# Fitting a nanobody to an acidic helical surface

How can a binder grip a surface rich in charged groups that are comfortable in water? This site on a DUF86 domain-containing protein mixes glutamates with nonpolar patches along its helices. A binder must cover the patches while leaving polar groups either solvated or paired.

Target sequence: MDVERVKDKLSELQVYIAELNEDLPDAEDEYLEERLKRRACERTFQLACEDVLDICNLIIAGKGLGLPKDNRDAIQKLVDNKIISKKLGDRLENMVGFRNLLVHRYGKVDDSKAYHYLSEEISDLYEFAEIIGKLTFKE

Starting nanobody (VHH): EVQLVESGGGLVQPGGSLTLSCAASGFTSDISLMAWYRQAPGKKRELVAFIFSFGFAYYMDSVKGRFTISRDNAKNSVYLQMNSLRAEDTAVYYCAAYAEHERFPSWGQGTLVTVSS

Modelled complex:
Amino acid sequence: MDVERVKDKLSELQVYIAELNEDLPDAEDEYLEERLKRRACERTFQLACEDVLDICNLIIAGKGLGLPKDNRDAIQKLVDNKIISKKLGDRLENMVGFRNLLVHRYGKVDDSKAYHYLSEEISDLYEFAEIIGKLTFKE
Amino acid sequence: EVQLVESGGGLVQPGGSLTLSCAASGFTSDISLMAWYRQAPGKKRELVAFIFSFGFAYYMDSVKGRFTISRDNAKNSVYLQMNSLRAEDTAVYYCAAYAEHERFPSWGQGTLVTVSS
Repeated sequence: MDVERVKDKLSELQVYIAELNEDLPDAEDEYLEERLKRRACERTFQLACEDVLDICNLIIAGKGLGLPKDNRDAIQKLVDNKIISKKLGDRLENMVGFRNLLVHRYGKVDDSKAYHYLSEEISDLYEFAEIIGKLTFKE
Repeated sequence: EVQLVESGGGLVQPGGSLTLSCAASGFTSDISLMAWYRQAPGKKRELVAFIFSFGFAYYMDSVKGRFTISRDNAKNSVYLQMNSLRAEDTAVYYCAAYAEHERFPSWGQGTLVTVSS
């Protein structure tokens, strides 16, 4: 496993988690009214998801778990090898699905659903970072 | 019952130091992330610092170099060493903890820090 590359991606991910915490409004009404905050949250979330997937691929390559077919399979390989729980794996697949919606919808995103998704799902980023950090850092 | 109890707040002169402590109890799963937030009167609550169980810490720019977050995993406790305090650091400081598999943090009741001459 390329531990140094994983550590670099975790450091990046931790910054994006902090930015999401700072930028996400406390109330849905504020999110719906504040276009610049919405764009910042959406972009930061996309970058966080990319770091999650990059980390998955680094672990897969480093542990010889076989080339994944796609992003869903990359997450599933971590589940199958008991690196992350099935519950977290399912949530990360949903999260990546939402990221794909943001990228491909050409600006047609249900902002109310997006707010609730970000408000409730960013804890999955914390949990993933915690698990991978325990795997890659010495006490 | 889940509880987070902050302590160590008080009145301090500019340039002074304080250490905040927060002890977590009643959690049924491991605590992954612990954090300090603060809220000045009339302002939005803001993240000050957080720390993962494996020791990675993040600081907001205005406190970087002056504040140090640390945790004791065995005691489920988090600390904030605040040095070179300034008037703009005056706020109620809140401890927050994310337990494994939880989507929302648990919050303490807050401890007041006043920096005034």

Residues are numbered sequentially along each chain, not by an antibody scheme; CDR1, CDR2 and CDR3 are the binding loops. All structures and effects on binding here are computed, not measured, and reflect a prediction model's assessment of the interface. Each step makes substitutions in the parent, meaning the best nanobody so far. Residues belong to the nanobody unless identified as the target's.

## Step 1: Tyr58Leu

Problem: Can leucine replace this aromatic residue in CDR2?

Solution: The substitution is strongly disfavored by the calculation. Tyr58 rests against target Ala18, whereas the leucine variant has no reliably predicted binding position. A flat ring may cover the small alanine better than a branched chain does.

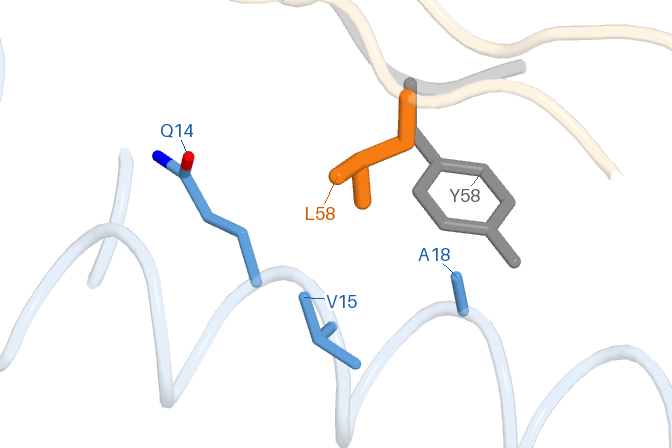
Tyr58Leu, with the old side chain gray, the new one orange, and target Gln14, Val15 and Ala18 blue. Dashes in these pictures mark polar contacts in a single prediction; the description keeps to bonds found in a majority of the models.

## Step 2: Ile31Leu+Phe54Leu

Problem: What happens when CDR1 and CDR2 each receive a leucine?

Solution: The variant is predicted to bind much more weakly, and its placement is uncertain. In the parent, Ile31 makes no consistent contact, while Phe54 covers target Glu130, Gly133 and Phe137. Losing that ring is a plausible cause, but the two substitutions are not separated.

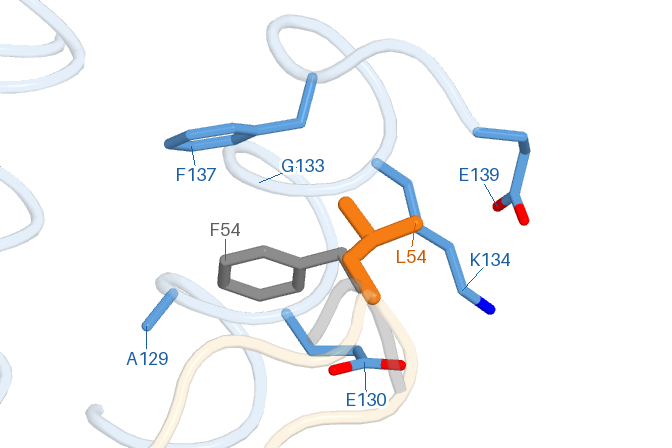
Phe54Leu overlaid on the parent's pose, near target Glu130, Gly133 and Phe137.

## Step 3: Phe54Trp

Problem: How does a larger aromatic group fare at this CDR2 position?

Solution: Tryptophan is predicted to impair binding. Phenylalanine's fit against target Glu130, Gly133 and Phe137 gives way to an uncertain arrangement. Glycine leaves a shallow space on a helix, which may suit a single ring better than a fused pair.

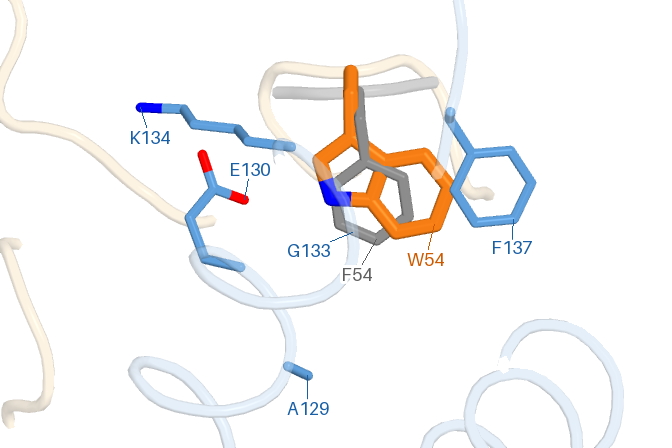
Phe54Trp overlaid on the parent's pose, near target Gly133, Lys134 and Phe137.

## Step 4: Glu100Asp

Problem: Does shortening an acidic CDR3 side chain by one carbon matter?

Solution: It is predicted to be very harmful. Glu100 has no persistent target partner in the parent, yet the aspartate variant cannot be placed with confidence. The contacts do not explain this result.

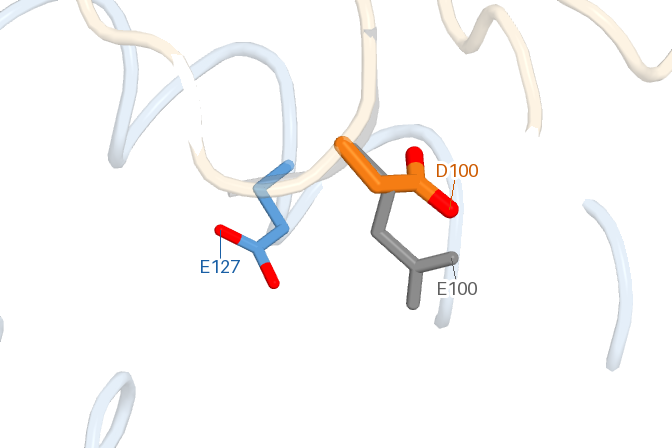
Glu100Asp overlaid on the parent's pose, near target Glu127.

## Step 5: Leu33Ala+His101Gly

Problem: What follows from trimming side chains in both CDR1 and CDR3?

Solution: The variant is predicted to bind much more tightly and becomes the parent. Ala33 retains leucine's contact with target Tyr126. Where His101 hydrogen-bonds to target Glu127, Gly101 uses its backbone to bond to target Arg91 and Glu127.

Elsewhere, Phe50 now meets target Tyr126, Glu100 touches target Glu127, and Arg103 exchanges a hydrogen bond to the backbone of target Glu120 for a salt bridge with that residue. Less bulk may let the loops settle closer, though neither substitution can be credited alone.

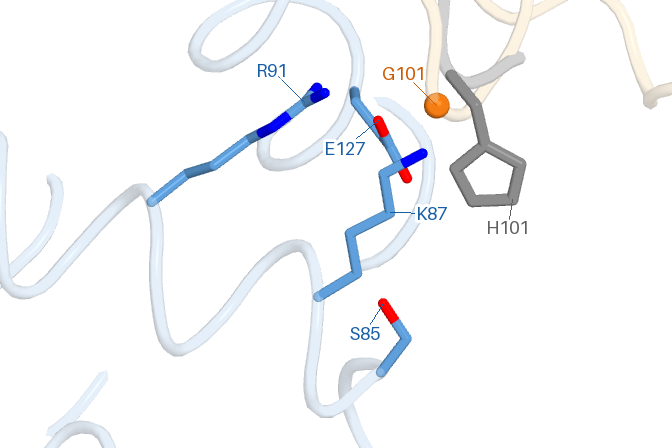
His101Gly with target Lys87, Arg91 and Glu127.

## Step 6: Ala33Trp

Problem: What does a large ring do at this CDR1 position?

Solution: The calculation strongly disfavors it. Trp33 still touches target Tyr126, but Tyr98 no longer does, and both Glu100 and Gly101 lose their interactions with target Glu127. The bulky indole probably crowds CDR3 away from the helix.

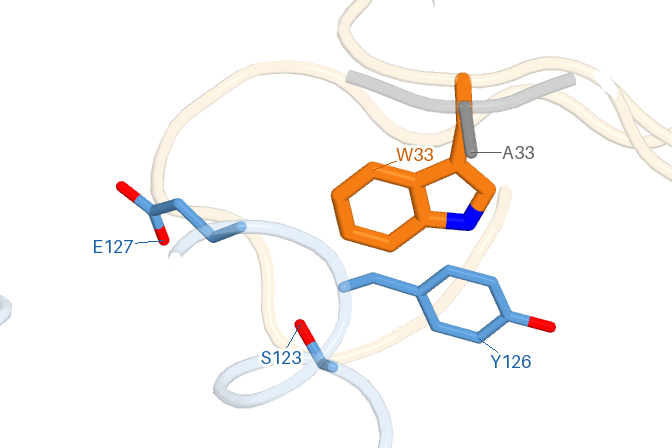
Ala33Trp with target Ser123, Tyr126 and Glu127.

## Step 7: Tyr98Phe

Problem: What is the effect of removing this CDR3 hydroxyl?

Solution: Binding is predicted to be greatly impaired. Tyr98 lies against target Ser123 and Tyr126, while Phe98 keeps only the latter contact. A wholly nonpolar ring may be a poor match for these partly polar surroundings.

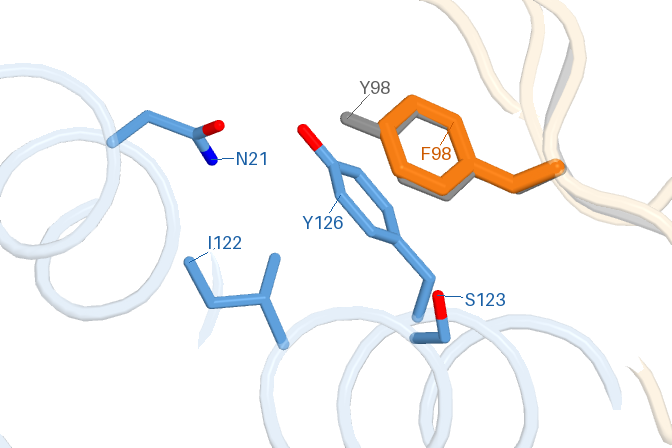
Tyr98Phe with target Asn21, Ser123 and Tyr126.

## Step 8: Phe52Asn

Problem: Can a small amide take the place of this CDR2 ring?

Solution: Asparagine is predicted to be very harmful. Phe52 spans target Tyr126, Ala129 and Glu130, and without it no dependable complex emerges. The amide probably cannot fill the same space, and it is costlier to remove from water.

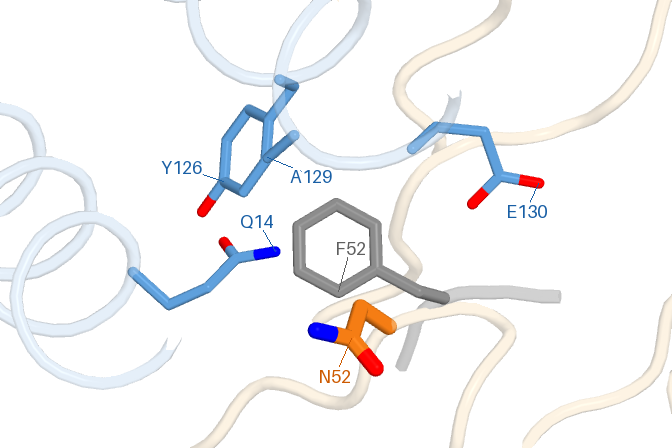
Phe52Asn with target Tyr126, Ala129 and Glu130.

## Step 9: Tyr98His

Problem: How does histidine compare with tyrosine here in CDR3?

Solution: Histidine is predicted to improve binding and is carried forward. Like phenylalanine, it keeps the contact with target Tyr126 and gives up target Ser123, so that loss alone cannot explain step 7. Tyrosine and histidine both combine a ring with polar atoms, which may be what this position needs.

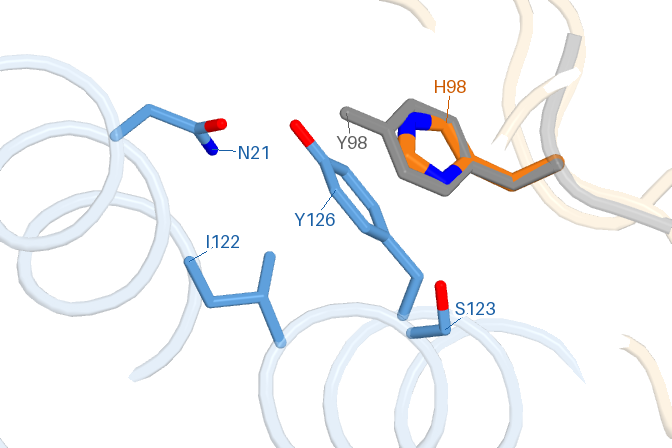
Tyr98His with target Asn21, Ser123 and Tyr126.

## Step 10: Pro105Lys

Problem: What happens when a CDR3 proline becomes a flexible, positive residue?

Solution: This variant is predicted to bind more weakly. Pro105 only grazes target Ser123, whereas Lys105 hydrogen-bonds to target Asn21, and His98 gains a bond to target Ser123. However, Gly101 loses its bond to target Arg91, Phe104 leaves target Ser119 and Glu120, and Glu100 approaches the like-charged target Glu130. Proline may hold a loop shape worth more than the new bonds.

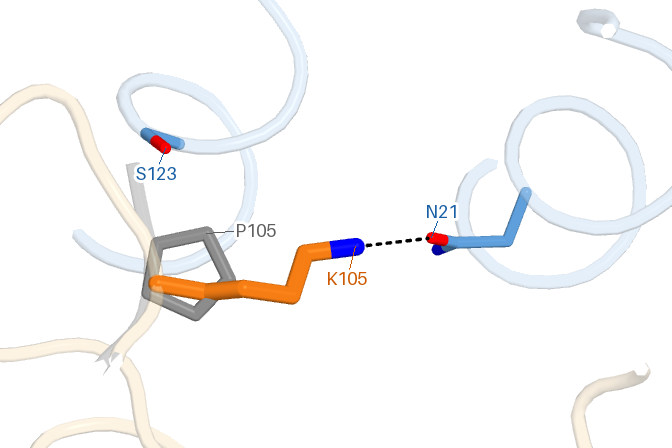
Pro105Lys with target Asn21 and Ser123.

## Step 11: Arg103Ser

Problem: Can a short, neutral side chain replace this CDR3 arginine?

Solution: Serine is heavily disfavored by the calculation. Arg103 lies along target Glu120 and forms a salt bridge with it, touches the similarly charged target Arg91, and bonds through its backbone to target Ser123. The serine variant has no trustworthy pose. Serine may offer too little packing surface; this step cannot separate size from charge.

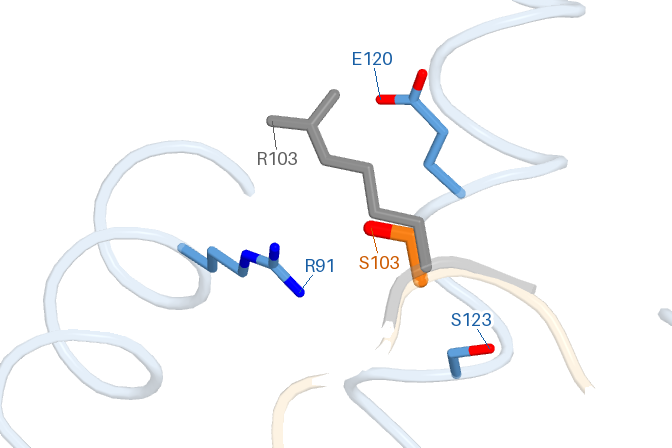
Arg103Ser overlaid on the parent's pose, near target Arg91, Glu120 and Ser123.

## Step 12: Ser32Pro

Problem: How does CDR1 respond to a more rigid residue?

Solution: Much weaker binding is predicted. Pro32 keeps serine's contact with target Glu130 and adds target Glu127, while Phe56 loses touch with target Leu10. These small shifts hardly explain the outcome; proline may constrain the backbone unfavorably.

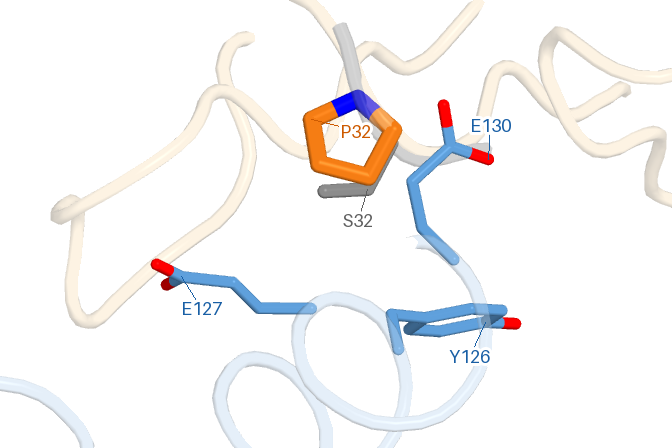
Ser32Pro with target Tyr126, Glu127 and Glu130.

## Step 13: Tyr58Val

Problem: How does compact valine fare at this CDR2 position?

Solution: It is predicted to impair binding severely. In this parent, Tyr58 covers target Gln14, Val15 and Ala18; with valine, the docking becomes uncertain. Together with step 1, this suggests that aliphatic chains lack the reach or polar tip that tyrosine supplies.

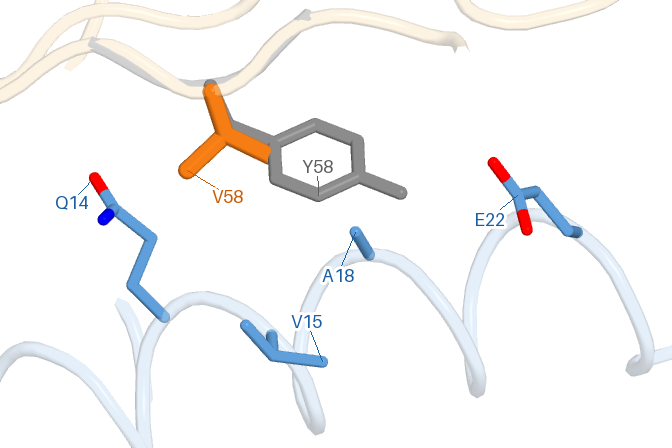
Tyr58Val overlaid on the parent's pose, near target Gln14, Val15 and Ala18.

## Step 14: Gly101Tyr

Problem: What comes of giving this CDR3 position an aromatic side chain?

Solution: The calculation disfavors it by a wide margin. Tyr101 reaches target Lys87 and keeps the backbone bond to target Glu127, but the bond to target Arg91 disappears. Phe56 also parts from target Leu10. Glycine may permit a close approach or turn that supports both bonds.

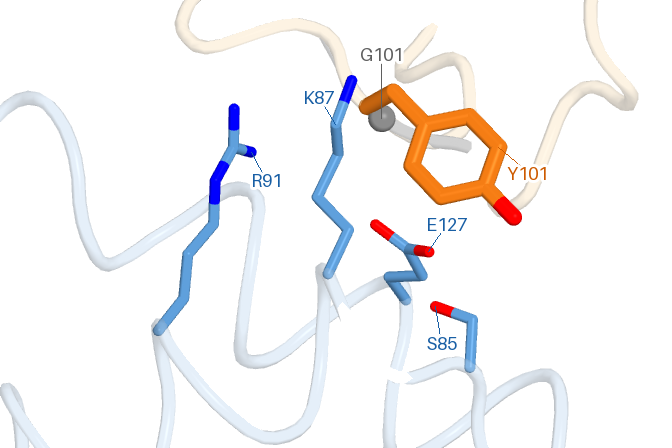
Gly101Tyr with target Lys87, Arg91 and Glu127.

## Step 15: Phe56Leu

Problem: Can leucine stand in for this CDR2 phenylalanine?

Solution: The substitution is predicted to be helpful, and the variant becomes the parent. Phe56 touches target Leu10, Ser11, Gln14 and Phe137. Leu56 keeps only target Gln14, but adds a backbone hydrogen bond to it. The smaller side chain may seat the loop more comfortably despite touching less.

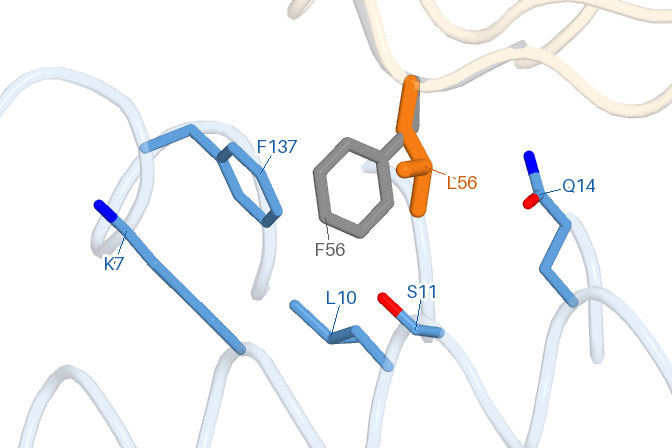
Phe56Leu with target Leu10, Ser11, Gln14 and Phe137.

## Step 16: Ala57Ser

Problem: What does adding a hydroxyl at the neighboring CDR2 position do?

Solution: It is predicted to be harmless but no advance, so the parent stays. Ala57 just brushes target Gln14. Ser57 makes a backbone hydrogen bond to that glutamine, which loses its bond to Leu56 and its contact with Phe52. Gly101 gains a backbone bond to target Lys87. Gains and losses appear to cancel.

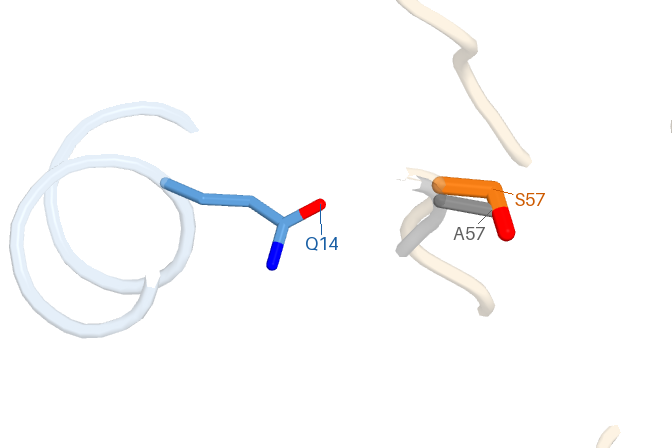
Ala57Ser with target Gln14.

## Step 17: Phe52Tyr

Problem: What changes when this CDR2 ring carries a hydroxyl?

Solution: The variant is predicted to bind far more weakly. Either ring contacts target Gln14, Tyr126, Ala129 and Glu130. Although His98 gains a hydrogen bond to target Ser123, Phe54 leaves target Ala129, and Leu56 and Tyr58 lose their respective bonds to target Gln14 and Glu22. Accommodating the hydroxyl may displace the rest of CDR2.

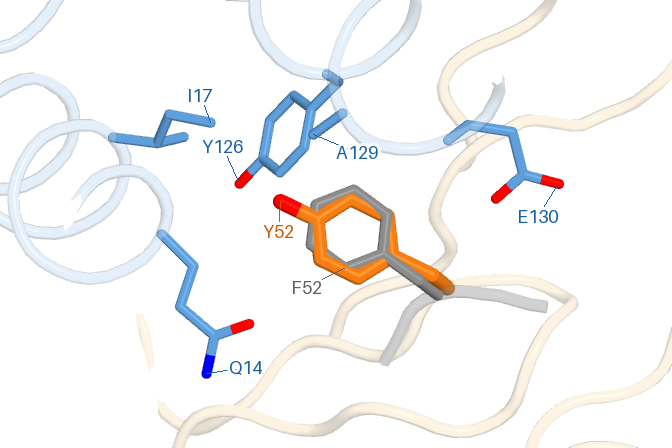
Phe52Tyr with target Gln14, Tyr126, Ala129 and Glu130.

## Step 18: Arg103Thr

Problem: How does threonine compare with this CDR3 arginine?

Solution: Predicted binding is essentially unchanged, and the parent is retained. Thr103 still rests on target Glu120 but lacks arginine's salt bridges to target Glu120, Glu121 and Asp124 and its backbone bond to target Ser123. It also avoids the like charge of target Arg91. Positive charge thus seems dispensable, and threonine's methyl group may provide packing or a backbone preference that serine lacks.

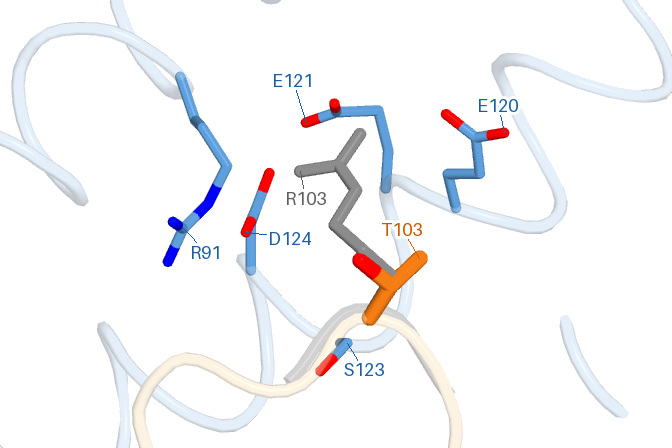
Arg103Thr with target Arg91, Glu120, Glu121 and Asp124.

## What this target wants

The best design carries Leu33Ala+Phe56Leu+Tyr98His+His101Gly. Its interface is confidently modelled, and it is predicted to bind much more tightly than the start.

Final sequence: EVQLVESGGGLVQPGGSLTLSCAASGFTSDISAMAWYRQAPGKKRELVAFIFSFGLAYYMDSVKGRFTISRDNAKNSVYLQMNSLRAEDTAVYYCAAHAEGERFPSWGQGTLVTVSS

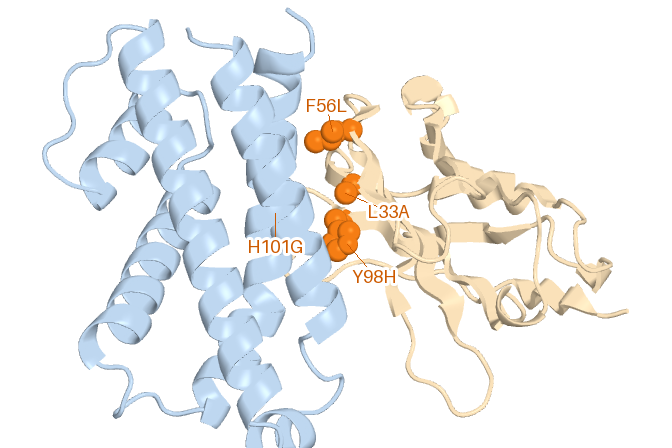
The whole final complex, with the target pale blue, the binder pale orange, and side chains that differ from the start as orange spheres.

The predictions favor closely fitted CDR2 rings: Phe52 against target Tyr126 and Ala129, Phe54 over target Gly133 and Phe137, and Tyr58 on target Ala18 with a hydrogen bond to target Glu22. At position 56, beside target Gln14, they prefer leucine to phenylalanine.

Around target Tyr126 and Glu127, they favor small Ala33 and Gly101 as a pair, and a polar ring at 98, preferably histidine. Position 103 accepts arginine or threonine against target Glu120, but not serine.

The calculations argue against bulk at 33 or 101, resizing the rings at 52 and 54, and aliphatic replacements at 58. They also favor keeping Ser32, Glu100 and Pro105, possibly for loop shape. Even on this acidic surface, predicted binding appears to depend more on fit than on added positive charge or extra contacts.